# Side-chain substitutions in a minibinder against a MoaD/ThiS family protein

The starting design was a 69-residue minibinder that laid two helices against a MoaD/ThiS family protein from Gammaproteobacteria. All structures and binding outcomes here were computed, with nothing measured at the bench.

Target sequence: MKIFLSYINNSKTHLKEFEVAEGSTVKDLLEHNEVRHLIKKQQNHDYKIGVNGEILDGKFFPKPDKYRLNEGERVEFYGPLKVDPKENRKKRSS

Starting binder: SRRERIRRAYRIIEFFLRLIKRYIILLIRERGETPELMRAYERVRNLQNRAFMRYIRLMREEEARERNQ

Structure prediction before any mutation:
Amino acid sequence: MKIFLSYINNSKTHLKEFEVAEGSTVKDLLEHNEVRHLIKKQQNHDYKIGVNGEILDGKFFPKPDKYRLNEGERVEFYGPLKVDPKENRKKRSS
Amino acid sequence: SRRERIRRAYRIIEFFLRLIKRYIILLIRERGETPELMRAYERVRNLQNRAFMRYIRLMREEEARERNQ
Repeated sequence: MKIFLSYINNSKTHLKEFEVAEGSTVKDLLEHNEVRHLIKKQQNHDYKIGVNGEILDGKFFPKPDKYRLNEGERVEFYGPLKVDPKENRKKRSS
Repeated sequence: SRRERIRRAYRIIEFFLRLIKRYIILLIRERGETPELMRAYERVRNLQNRAFMRYIRLMREEEARERNQ
């Protein structure tokens, strides 16, 4: 089953393609050795996981361990923003 | 450029599919998880995946064309 992973590294968005077993969850994808290698540093900080633009926060969309993947889905890893000390002045506004 | 046109077309399609999906979610919250709404939700989910795969295919084809020049 073909799945896409989107992640940010050095302020650039990267997209990688993976083959996973049929019936895999988002958690199963994140535990793949190749995926863990790509996002290892970012998992030590606050991060969010999305699928096709929707956050898996356990409300309407299940958390990653309960979200079963379909062919061609895009999993989005939103790691922490890299913050330069000079850029701490940027506001956190909605 | 051709790449920009492909990307713009995908962004439009993705925007509407996501809007439709969110509207279905609102209906589910209001009316419950009826079989009709769950089928509609899965249909849009599959359309999102097909649209994204088509976008990736088109971008890869354009990159290959550029490399062959």

Binder helix 1 rested on the target's loop residues E54, F60 and F61 and reached strand residue R74. Helix 2 ran from the target's Y67–E73 loop to a strand surface carrying F4, L15 and E17. Each design below was compared with its parent, the best design up to that point.

## 1. Y10→W + I56→V

This pair outperformed the starting design in silico and became the parent. On helix 1, Y10 had hydrogen-bonded to target R74, whereas tryptophan packed against it. On helix 2, I56 had touched target L15, and the shorter valine met target F4 instead. Binder N46 lost its hydrogen bond to target N70. Either substitution, or both, could have supplied the gain.

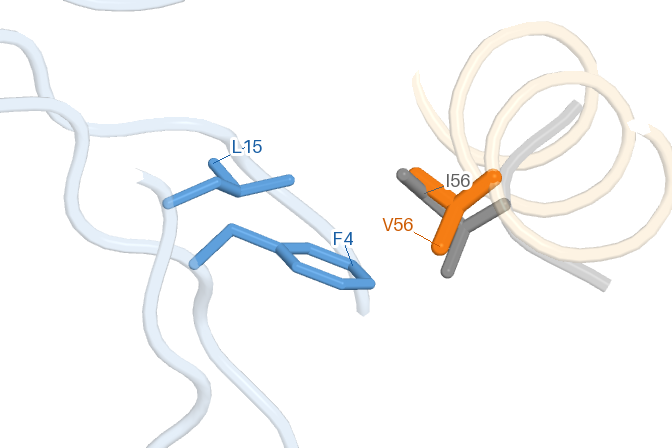
I56→V beside target F4 and L15, with the old side chain in gray, the new one in orange and target residues in blue. Dashes in these pictures mark polar contacts in a single prediction; only those that persist from model to model count as bonds in the text.

## 2. L26→G

Predicted binding improved with L26→G, which was carried forward. The helix 1 leucine had leaned on target F60, and glycine made no lasting contact. Binder I28 and Y41 now met F60, while R22 and R29 lost their packing on it. Binder K21 also gained contact with target E54, and R29 lost a hydrogen bond to the backbone of target K59. Removing the leucine may have let F60 settle into a better position against the binder.

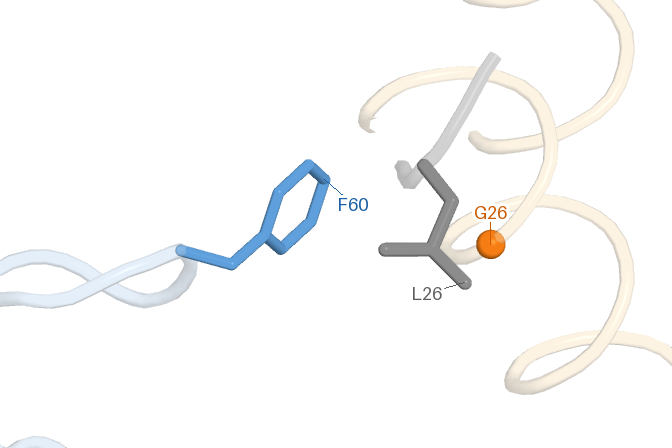
L26→G next to target F60.

## 3. M53→S

The serine variant ranked lower than its parent. M53, on helix 2, had covered target F4, E71 and G72, but serine only grazed F4 and G72. Binder Y41 also lost contact with target F60. A small polar group probably could not replace methionine's long nonpolar surface.

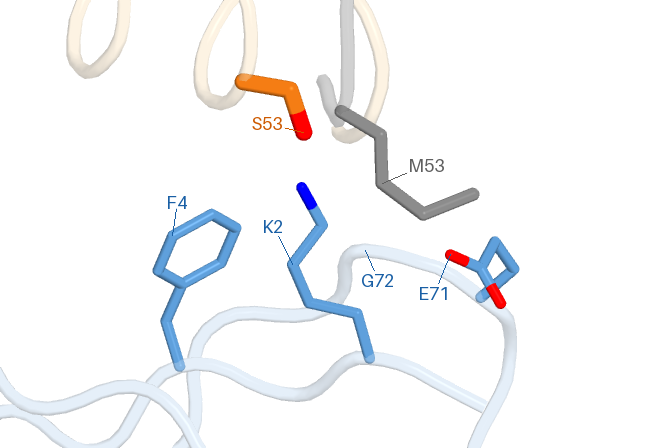
M53→S with target K2, F4, E71 and G72.

## 4. R45→K

R45→K was far inferior by the score. From helix 2, arginine had packed against target Y67 and N70, hydrogen-bonded to Y67 and the R68 backbone, and formed a salt bridge with E73. Lysine hardly reached that loop, and the bond from binder N46 to target N70 disappeared too. Since the charge was preserved, the loop likely needed arginine's reach and its flat guanidinium group, which can donate hydrogen bonds in several directions.

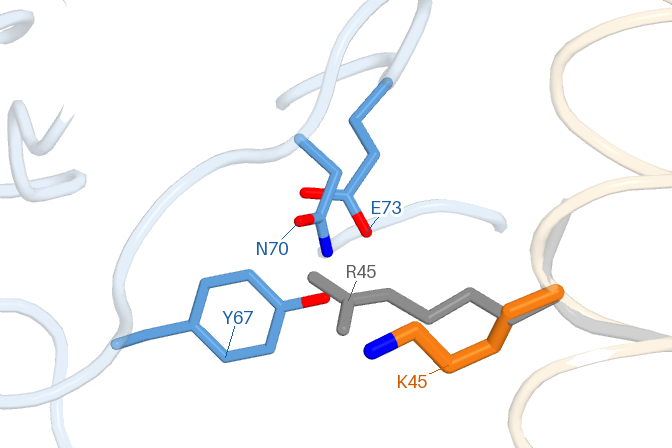
R45→K near target Y67, N70 and E73, with the old binder overlaid on the new pose.

## 5. Y41→I

Isoleucine here sharply reduced predicted binding. The helix 2 tyrosine had packed on target F60 and F61, while isoleucine held no steady contact. Binder R29 returned to F60, but binder K21, I28 and N46 all lost interactions. The two target phenylalanines seemed to need a partner with the length and breadth of an aromatic ring.

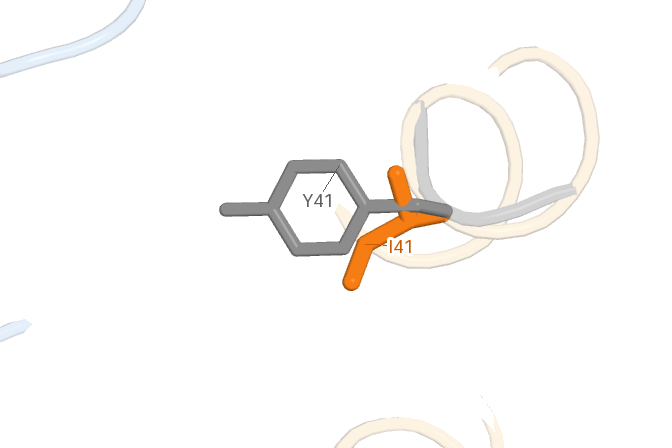
Y41→I, with the old binder overlaid on the new pose and no target residue close enough to draw.

## 6. K21→N + I28→L

Together these substitutions underperformed badly in silico. In the parent, helix 1 residues K21 and I28 had rested on target E54 and F60, respectively. The variant could not be placed reliably on the target. Asparagine removed length and positive charge beside an acidic residue, and leucine changed the shape facing F60, but their effects could not be separated.

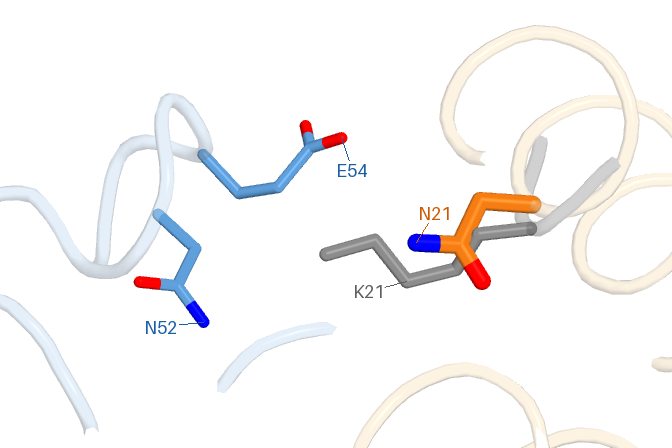
K21→N near target N52 and E54, with the variant overlaid on the earlier design's pose.

## 7. E42→D

Predicted binding was essentially unchanged by E42→D, and the parent stayed. The helix 2 glutamate had only brushed target N70, and the shorter aspartate made no steady contact. Binder N46 lost its hydrogen bond to N70 at no evident cost, suggesting that this bond contributed little.

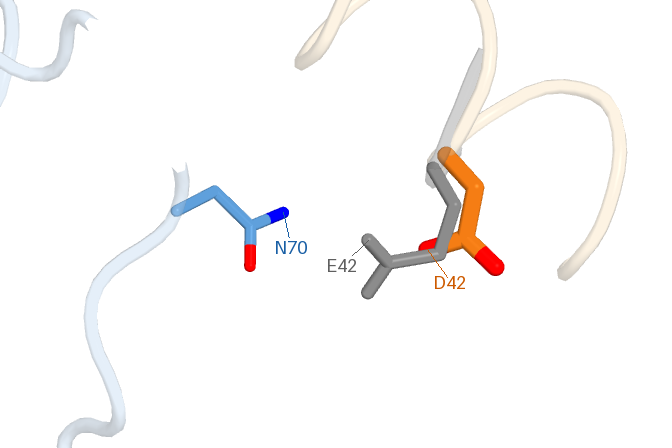
E42→D beside target N70.

## 8. E14→Q + R45→Y

This design ranked far below the parent. No dependable binding pose emerged. E14, on helix 1, had only lightly touched target N52 and R74, whereas R45 had tied together much of the target's Y67–E73 loop. Tyrosine could not supply the salt bridge to E73, making it the likelier cause given design 4, although E14→Q may have contributed.

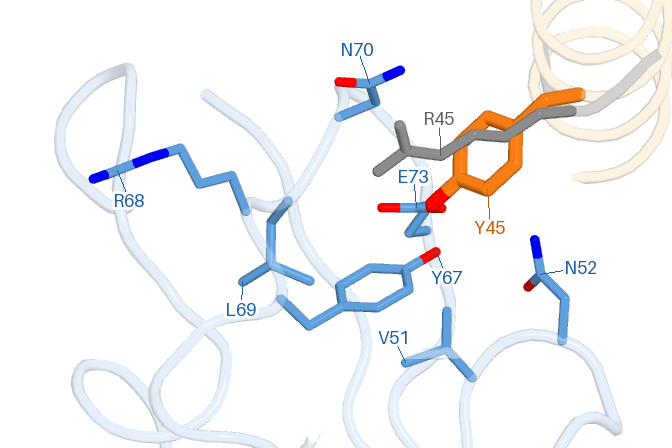
R45→Y among target N52, Y67, R68, N70 and E73, with the variant overlaid on the earlier design's pose.

## 9. N49→M

N49→M was expected to hurt binding severely. This helix 2 asparagine had hydrogen-bonded to target N52 and the E71 backbone while lying against G72 and E73. With methionine, the binder's placement became uncertain. The site appeared to need a compact amide, since a longer nonpolar chain could crowd the loop and leave its polar groups without partners.

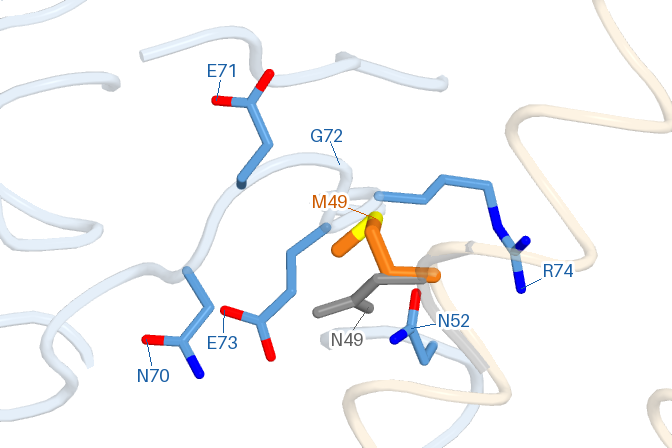
N49→M near target N52, E71, G72 and E73, with the variant overlaid on the earlier design's pose.

## 10. F52→E + R60→K

Predicted binding fell steeply with these two helix 2 substitutions. Binder F52 had packed against target F4, L15 and R74, and binder R60 had formed a salt bridge with target E17. The variant had no convincing pose. Replacing a ring with a carboxylate on a largely hydrophobic patch was a plausible cause, but R60→K was never tested alone.

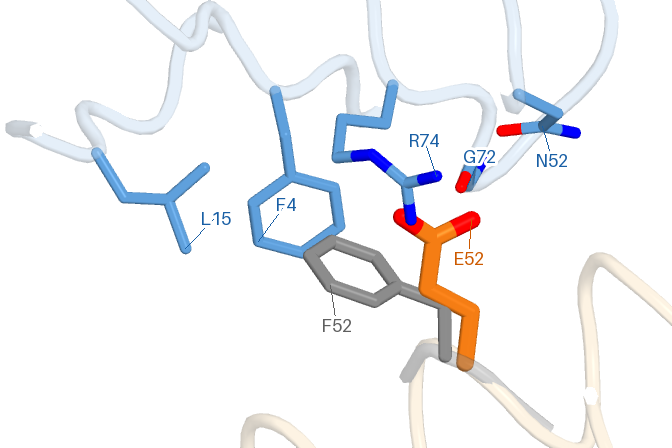
F52→E facing target F4, L15 and R74, with the variant overlaid on the earlier design's pose.

## 11. V56→F

Phenylalanine at this helix 2 position was inferior to valine by the score. Valine had touched target F4, while the ring reached F4, L15 and E17. Binder Q48 also gained contact with target N52. The added contacts did not explain the decline, though the ring may have been too bulky for the space.

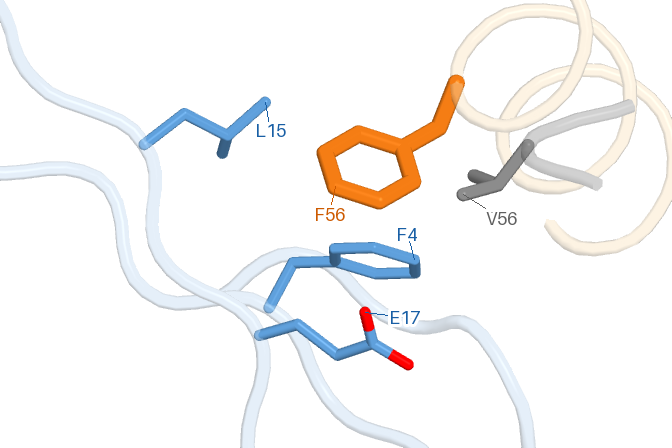
V56→F against target F4, L15 and E17.

## 12. K21→R

The arginine variant ranked higher and became the new parent. On helix 1, lysine had simply packed against target E54. Arginine kept that contact and added a salt bridge to E54 and a hydrogen bond to the target's N52 backbone. Elsewhere, binder E14 formed a salt bridge with target R74, and binder Q48 met target N52. As at position 45, a guanidinium group seemed able to link an acid and a backbone carbonyl where lysine had not.

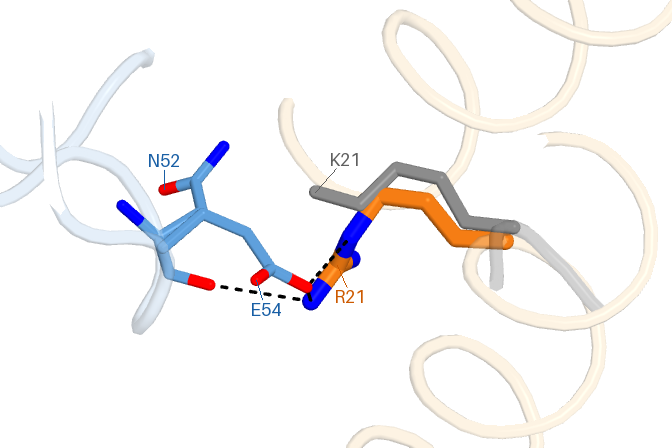
K21→R beside target N52 and E54.

## 13. M53→N

M53→N underperformed the parent in silico. Asparagine gave up methionine's packing on target F4, E71 and G72 and hydrogen-bonded to target K2. Binder E42 also gained a hydrogen bond to target N70. Taken with the serine result, this suggested that nonpolar coverage was worth more here than the new polar bonds.

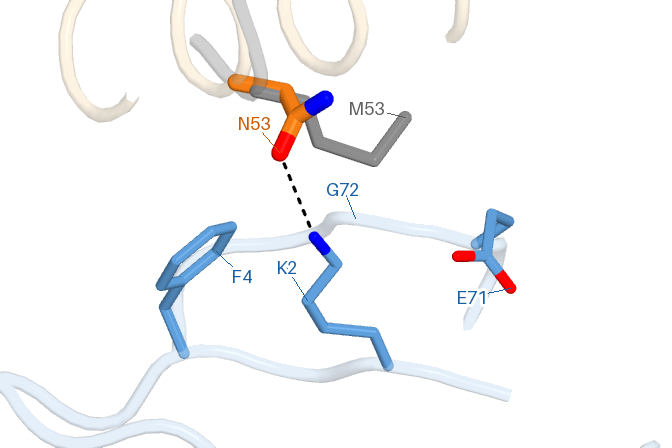
M53→N with target K2, F4, E71 and G72.

## 14. R22→N

Predicted binding was greatly reduced by R22→N. The helix 1 arginine had formed a salt bridge with target E54, which the short, neutral asparagine scarcely touched. Binder E14 and Q48 also lost their contacts with target R74 and N52, respectively. R21 alone apparently could not make up for the missing arginine.

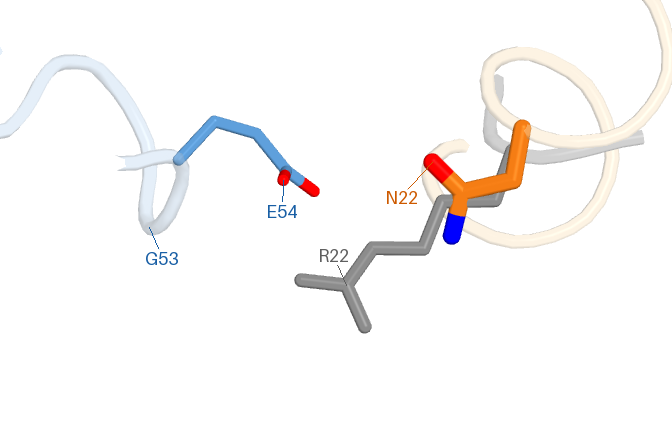
R22→N near target G53 and E54.

## 15. R29→W

Tryptophan at position 29 ranked about level with the parent and was not kept. Both it and the original arginine only skimmed target F60 from helix 1. An aromatic ring probably offered no benefit because it did not pack closely against the phenylalanine.

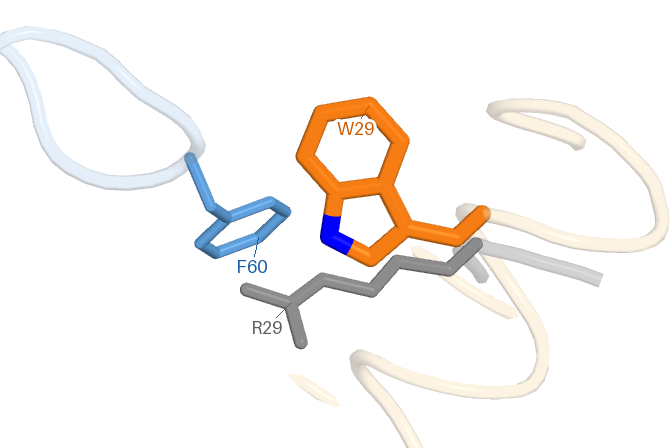
R29→W near target F60.

## 16. W10→S + N49→L

The double variant was far inferior by the score. Its position on the target was left in doubt. Binder W10 had made only glancing contact with target R74, S93 and S94, while N49 had hydrogen-bonded to target N52 and the E71 backbone. Leucine, like methionine in design 9, lacked the amide for those bonds. That made N49→L the stronger suspect, without clearing W10→S.

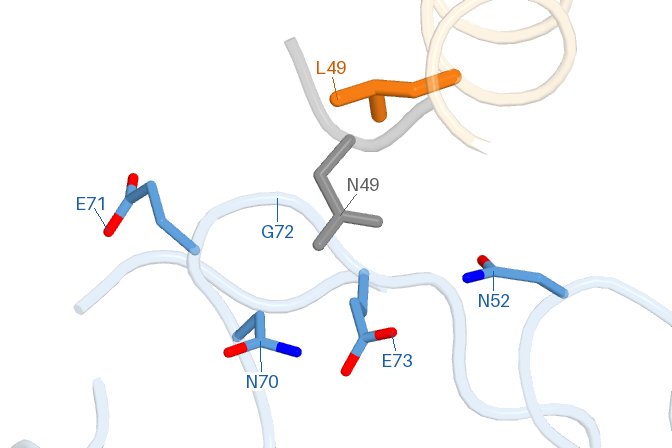
N49→L among target N52, N70, E71, G72 and E73.

## 17. Y55→E

Y55→E was expected to hurt binding considerably. The helix 2 tyrosine had rested on S94 at the end of the target chain, and glutamate found no stable partner. Binder R21 also lost its packing on target E54. These modest contact changes did not fully account for so large a drop.

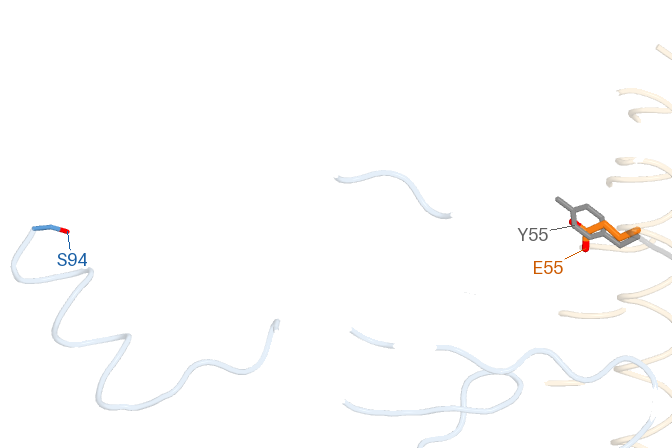
Y55→E near target S94.

## 18. R29→Q

Glutamine left predicted binding about the same, so the parent was retained. Like arginine and tryptophan, it made only marginal contact with target F60. Similar results from charged, aromatic and neutral polar side chains suggested that binder position 29 had become peripheral.

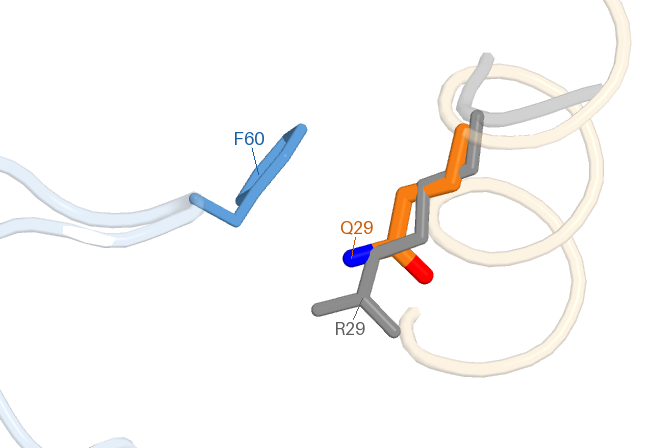
R29→Q near target F60.

## What the predictions favored at this target

The best design overall was design 12, carrying Y10→W + K21→R + L26→G + I56→V. It ranked far higher than the start, and its interface was modelled with confidence.

Final binder: SRRERIRRAWRIIEFFLRLIRRYIIGLIRERGETPELMRAYERVRNLQNRAFMRYVRLMREEEARERNQ

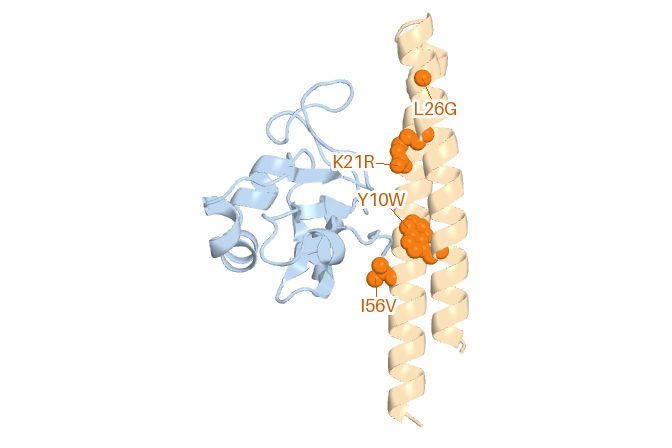
The final complex, with the target in pale blue, the binder in pale orange and side chains that differ from the start as orange spheres.

Against the target's polar loops, the predictions favored arginines at binder positions 21 and 22, both pairing with target E54, and at 45, bridging target E73 and the neighboring loop residues. They also favored asparagine at binder 49, bonded to target N52 and the E71 backbone. Lysine was a poorer choice than arginine at both 21 and 45.

At target F60 and F61, the preferred arrangement had tyrosine at binder 41, with I25 and I28 alongside and glycine rather than leucine at 26. The patch around target F4 and L15 was best covered by binder F52, M53 and V56, although F52 was never varied alone. Binder Y55 was also worth keeping, for less clear reasons, while positions 29 and 42 tolerated the substitutions tried.

The predictions argued against shortening the key arginines, putting nonpolar residues at binder 49 or short polar ones at 53, removing the rings at 41 or 55, and placing a bulky ring at 56.